Researcher: The target is chemotaxis protein CheW from Bacillaceae, with this sequence: MSNNLEKLIVFTSGEQQYGLPLSQLLSIERVKNIATVPNTPAVIEGVILVRGELIAVVDMKNVFEQIKTEDSIHTRLLVCKWEDKSVALLVEEASDIVQVEGDAFQDLQEQSIDRSFSKQLVQMGDRFVTMVDLKAFIAFLETECLAS

The starting minibinder is: SEDEKAIAGVEALMGVFFEIKILVHAAKNSDDKEIKRFAKKKAKKNKKIFKKGAKKEKKYLKKRLREGKNPPLTRKLLAIVDKMQKYVKDNPN

Predicted complex (target, then binder):
């Protein structure tokens, strides 16, 4: 058996599926105790206190579709980390943890790239999962914060 | 490269600044007394880190300008640091 398998956490926001490496996921939390913070970049929902750190909560439906996520029994916070930086992703559903082959990743053509942090797809049967590049995503948030 | 070092230094400041901006907003606006207290304390700590880092980074960037090293990039990076410093100055608590 080949050991070229990648583990992904797959989540849903809108009618689309997204993924990020499982190694970047610290925890999946139920949506509670978000302290709403007005007048930040619109995609920042608020903050959550996790293990003595305040972590920004980002509405992923708002990021991709400019529509706020509606609360439900399925909504989740994906607490993610890249190096020393953490962010909590508010998603409509944490759908699956999957293993995929390294050759399942497909780079988008440059003219098809809408966002610097979503440059790859993974094909899973007859559906596609858009990868979120957490490093690039955190950089995007920092830049948005500077501009506001 | 030296350009990459200059960019990385400013990017590190932007990360600290991002945290400051979120914490200042939470300290002013949260309904939760414990979150407000924690945010205020953490913002104060992060502002001290930012102020030291910004002074050091500006000194380095000004040296780059004196040495003629990529002036357009270096001026852009200085402008970014100046913008962040203004925000922190305007939000002293």
């Amino acid at each position: 058996m080949s050991n070229n398998l990648e583990k992904l956490i797959v989540f849903t926001s809108g009618e689309q599926q997204y993924g990020l490496p499982l190694s970047q996921l610290l925890s999946i939390e139920r949506v509670k105790n978000i302290a709403t913070v007005p007048n930040t970049p619109a995609v920042i929902e608020g903050v959550i206190l996790v293990r003595g750190e305040l972590i920004a909560v980002v509405d992923m439906k708002n990021v991709f579709e400019q529509i706020k996520t509606e609360d439900s029994i399925h909504t989740r916070l994906l607490v993610c980390k890249w190096e020393d930086k953490s962010v909590a992703l508010l998603v409509e559903e944490a759908s699956d943890i999957v293993q995929v082959e390294g050759d399942a990743f497909q780079d988008l053509q440059e003219q098809s790239i809408d966002r610097s942090f979503s440059k790859q797809l993974v094909q899973m049967g007859d559906r596609f999962v858009t990868m979120v590049d957490l490093k690039a995503f955190i950089a995007f948030l920092e830049t948005e914060c500077l501009a506001s | 490269s030296e350009d990459e070092k200059a960019i990385a230094g400013v990017e590190a400041l932007m990360g600290v600044f991002f945290e400051i901006k979120i914490l200042v907003h939470a300290a002013k606006n949260s309904d939760d007394k414990e979150i407000k207290r924690f945010a205020k304390k953490k913002a104060k700590k992060n502002k001290k880190i930012f102020k030291k880092g910004a002074k050091k980074e500006k000194k380095y960037l000004k040296k780059r300008l004196r040495e003629g090293k990529n002036p357009p990039l270096t001026r852009k990076l200085l402008a970014i640091v100046d913008k962040m410093q203004k925000y922190v100055k305007d939000n002293p608590n």

Modeller: All structures and outcomes here are computed predictions, untested by experiment.

Researcher: Does F18R, in the binder's first helix, damage binding?

Modeller: It does; predicted binding suffers badly. F18 nestles among target A56, L141, E142 and C145, whereas the arginine mutant cannot be placed reliably. This largely nonpolar patch probably suits an aromatic ring better than a charge that is costly to bury.

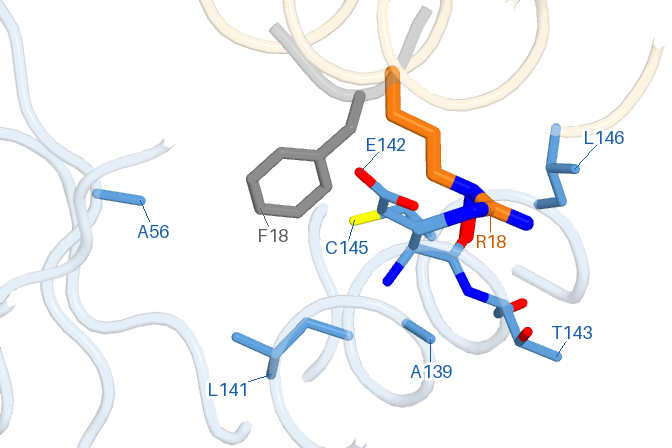
F18R is shown near target A56, L141, E142 and C145, with the old side chain gray, the new one orange and target residues blue. Throughout, dashed lines are the polar contacts of just the one model drawn; the text counts only contacts that most of the models share.

Researcher: Is binding preserved with H25E, further along that helix?

Modeller: Preserved and greatly improved, in the prediction. Histidine lies against target V37, N39 and T40 and hydrogen-bonds to the P38 backbone. Glutamate stays beside V37 and N39 and hydrogen-bonds to N39, which may be a better polar match. Binder F18 and I22 also gain contact with target I44, and binder E34 with target L49, though binder K42 loses its salt bridge to target E53. This mutant becomes the incumbent, on which further mutations are made.

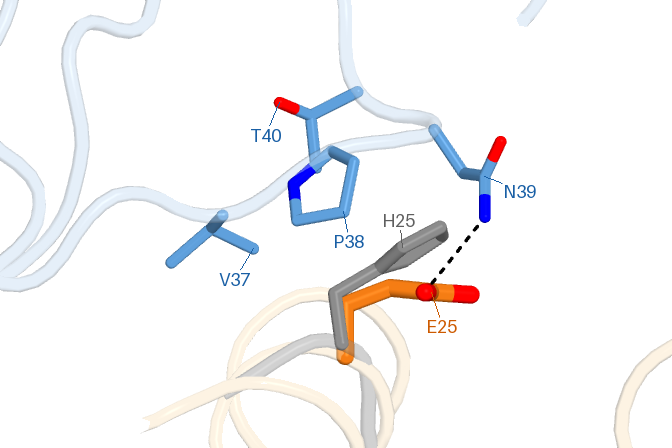
H25E is shown with target V37, P38, N39 and T40.

Researcher: Give a verdict on K21R, also in the first helix: tighter, looser or the same?

Modeller: Looser, as modelled, so lysine stays. K21 rests on target C145 and hydrogen-bonds to the C145 and S148 backbones and the S148 side chain. Arginine keeps most of this, trading the S148 backbone for that of target N39. Its bulkier tip may shift the binder, since binder I22 and F38 lose contact with target I44 and E53, respectively.

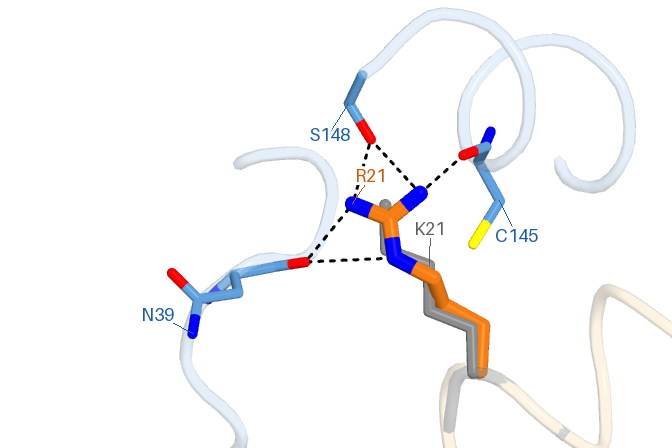
K21R is shown with target N39, C145 and S148.

Researcher: Does K21S make this a better binder?

Modeller: No, a much worse one by prediction. Serine only grazes target C145 and makes none of lysine's hydrogen bonds, presumably because it is too short. New contacts form elsewhere, but binder F18 loses target I44, and binder K83 no longer leans on target L146.

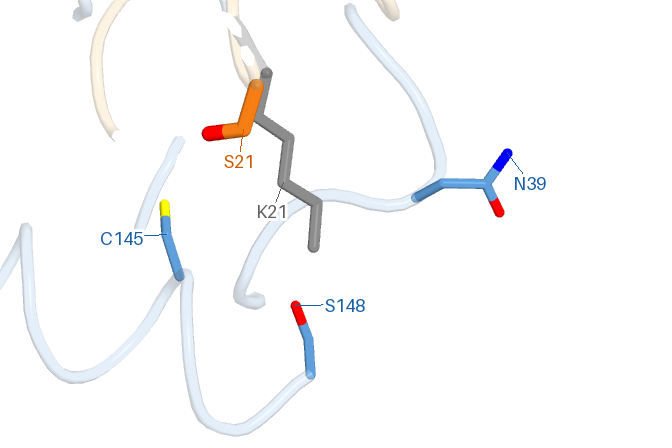
K21S is shown with target N39, C145 and S148.

Researcher: How does S30L, in a binder loop, compare with the incumbent in affinity?

Modeller: Its predicted affinity matches closely, so S30 is retained. Leucine settles against target A35, which serine hardly reaches. Meanwhile, target L49 gains binder I35 as a partner but loses binder E34 and F38, so the gains and losses may cancel.

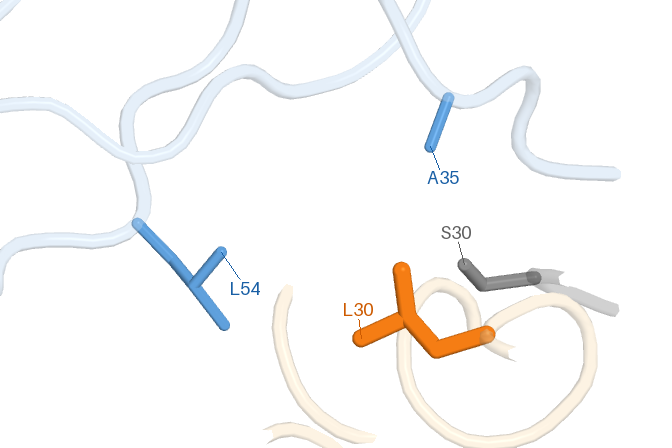
S30L is shown with target A35 and L54.

Researcher: Assess whether G15N, in the first helix, damages binding.

Modeller: It does; computed binding drops steeply. Glycine scarcely meets target E142, while asparagine hydrogen-bonds to it and touches target K85. Those added contacts don't explain the loss. Perhaps a side chain here crowds the helix's approach.

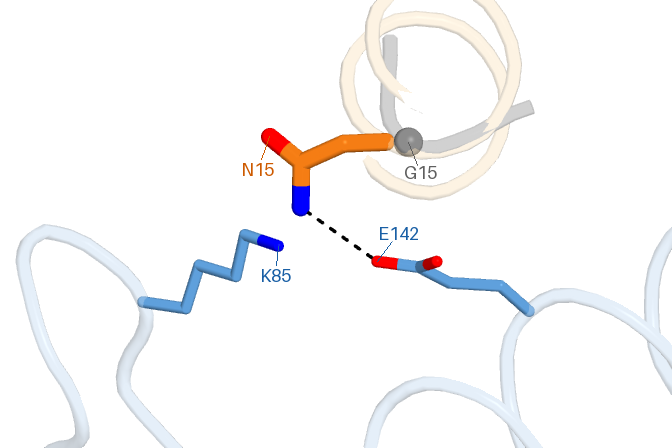
G15N is shown with target K85 and E142.

Researcher: Is binding preserved in the K21A mutant?

Modeller: No, it is predicted to be sharply reduced. Alanine just brushes target C145, and the hydrogen bonds to C145 and S148 disappear. Taken with serine and arginine, this suggests that the position needs a long hydrogen-bond donor, with lysine's shape fitting best.

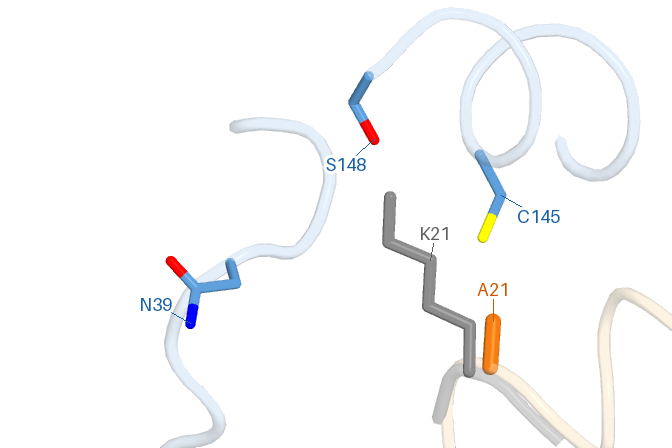
K21A is shown with target N39, C145 and S148.

Researcher: What is the verdict on N29L, at the end of the first helix?

Modeller: Much looser, in the prediction. Both asparagine and leucine sit against target P38, so the contacts leave this unexplained. A polar amide may suit the helix end better than a branched hydrocarbon.

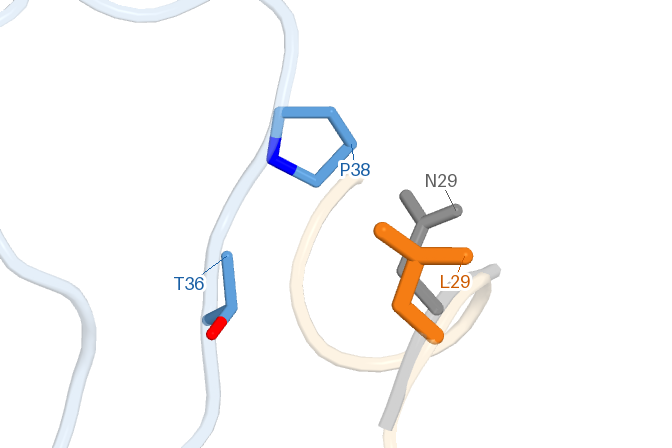
N29L is shown with target T36 and P38.

Researcher: Does F38W, in the second helix, improve the binder?

Modeller: No, it is expected to bind less well. Tryptophan covers the same target residues as phenylalanine: L49, G52, E53 and L54. Binder I22 gains target T40, but binder E34 loses target L49. The larger ring reaches no new partner and may crowd its neighbours.

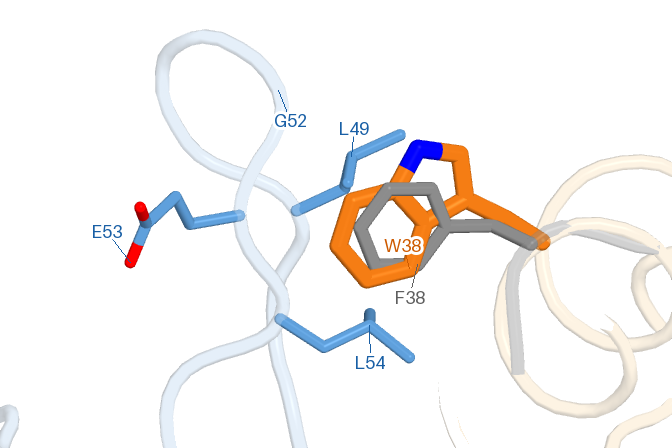
F38W is shown with target L49, G52, E53 and L54.

Researcher: How does F17L, in the first helix, compare with the incumbent?

Modeller: It falls far short in predicted affinity. F17 presses against target L146, and with leucine no dependable bound arrangement emerges. Leucine is also hydrophobic, so the ring's size or flat shape probably matters.

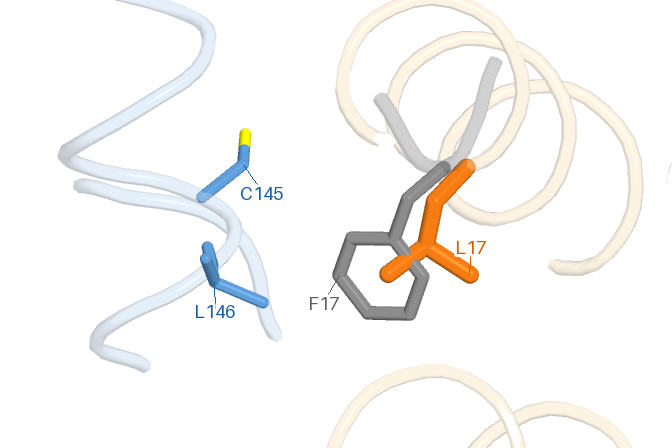
F17L is shown with target C145 and L146.

Researcher: Does F38V damage binding?

Modeller: It doesn't; predicted binding improves. Valine keeps contact with target L49 and L54 while giving up G52 and E53, and binder K42 regains its salt bridge to E53. Given the tryptophan result, a compact nonpolar side chain seems to serve these leucines while leaving room for the charge pair. F38V joins H25E in the incumbent.

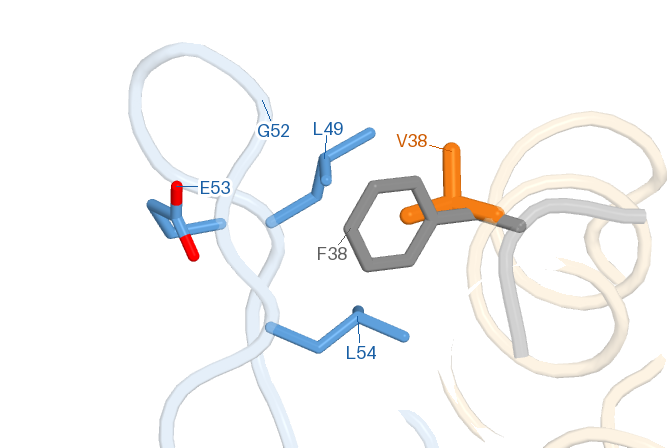
F38V is shown with target L49, G52, E53 and L54.

Researcher: Is binding preserved with L23A, in the first helix?

Modeller: Preserved and improved, as computed. Leucine leans on target L54, which alanine hardly reaches. Binder I35 and V38 also lose L54, but binder A26 now meets target V47, and binder K42 trades its packing against target E53 for a hydrogen bond to the L54 backbone. Less bulk may let the helices settle more favorably. The incumbent takes on L23A.

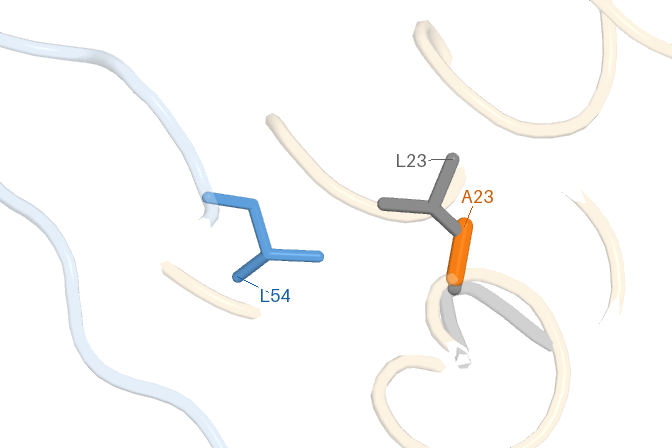
L23A is shown with target L54.

Researcher: Is binding tighter, looser or the same with A39Y, in the second helix?

Modeller: Far looser, by prediction. Tyrosine lies against target L54, where alanine makes only glancing contact. Binder N29 gains hydrogen bonds to target T36, but binder I22 shifts from target I44 to V47, and binder A26 and E34 lose target V47 and L49, respectively. The ring may act as a wedge that disturbs the surrounding fit.

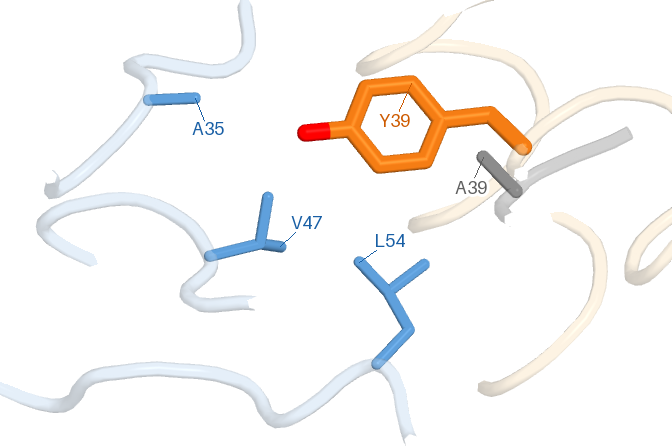
A39Y is shown with target A35, V47 and L54.

Researcher: Does K83V, in the third helix, make a better binder?

Modeller: No, modelled binding is about the same, and the incumbent keeps K83. Lysine touches target L146 and hydrogen-bonds to its backbone, while valine is almost out of reach. That bond apparently adds little, perhaps because water can replace it.

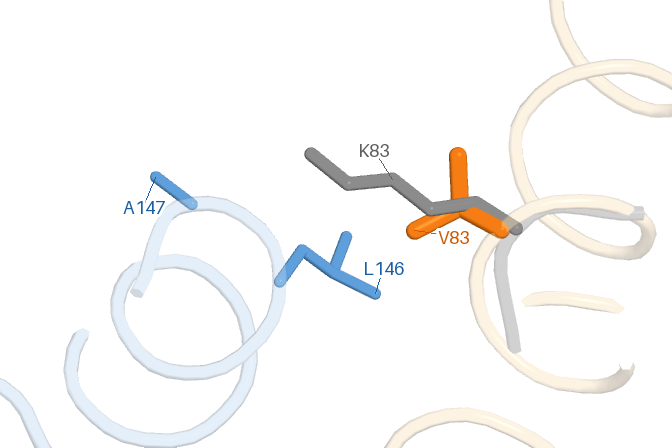
K83V is shown with target L146 and A147.

Researcher: I would like to know how E34R, in the second helix, compares with the incumbent.

Modeller: It is a close match in predicted affinity, so E34 stays. Glutamate rests against target L49, which arginine merely skims. Neither that contact nor the sign of the charge appears to matter much here.

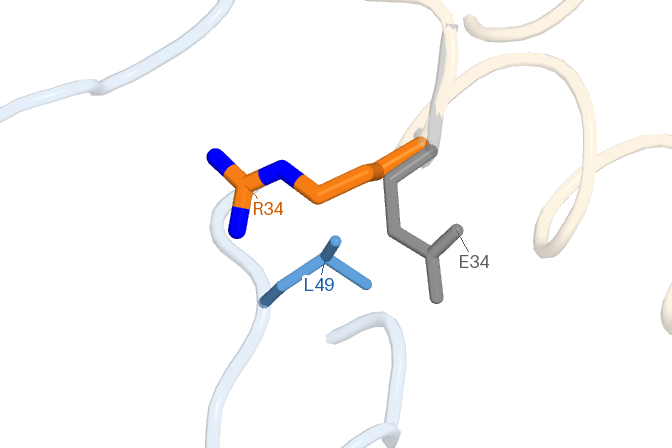
E34R is shown with target L49.

Researcher: Assess whether M84F, in the third helix, harms binding.

Modeller: It does; predicted binding suffers. Both side chains contact target L146, but with phenylalanine, binder F17 loses L146 and binder F18 loses target A56. A rigid ring may displace these aromatics where flexible methionine accommodates them.

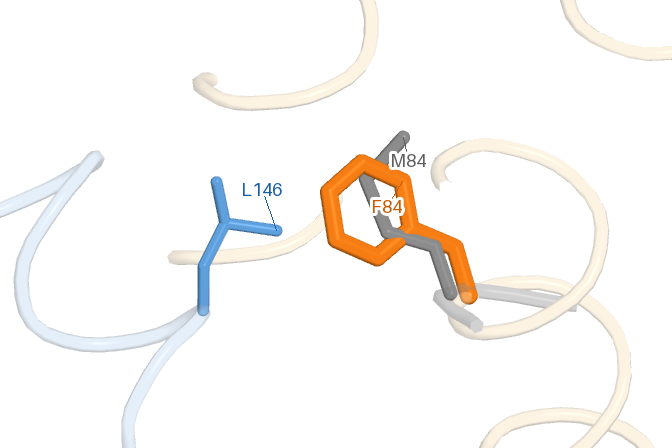
M84F is shown with target L146.

Researcher: Which design is best overall?

Modeller: The one carrying L23A, H25E and F38V, which is predicted to bind far better than the start and has a confidently modelled interface: SEDEKAIAGVEALMGVFFEIKIAVEAAKNSDDKEIKRVAKKKAKKNKKIFKKGAKKEKKYLKKRLREGKNPPLTRKLLAIVDKMQKYVKDNPN

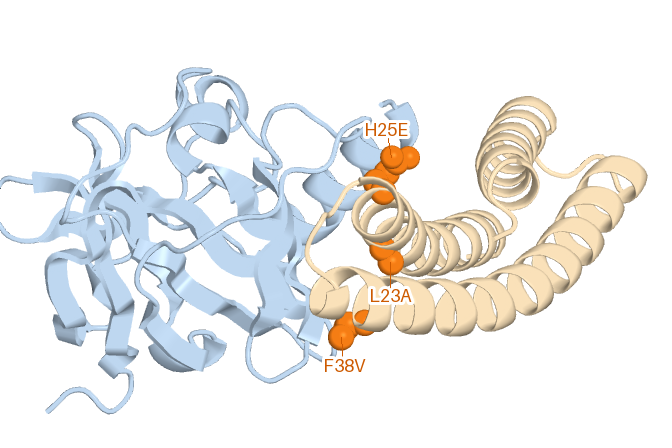
The whole final complex is shown with the target pale blue, the binder pale orange and the side chains that differ from the start as orange spheres.

Researcher: What does this target want from a binder?

Modeller: The predictions favor an interface carried mainly by the binder's first helix. Its hydrophobic anchors are F17, against target L146, and F18, among target I44, A56, L141, E142 and C145. Its preferred polar residues are K21, reaching target N39, C145 and S148, and E25, hydrogen-bonding to target N39. Asparagine is favored over leucine at binder position 29, beside target P38.

Around target L49 and L54, the predictions favor small nonpolar side chains: alanine at binder positions 23 and 39, and valine at 38. They also prefer glycine to asparagine at 15 and methionine to phenylalanine at 84, while 30, 34 and 83 tolerate the replacements tried. They argue against putting arginine at 18, giving up the ring at 17, shortening the lysine at 21, or adding bulk near target L54, even when that bulk makes a new contact.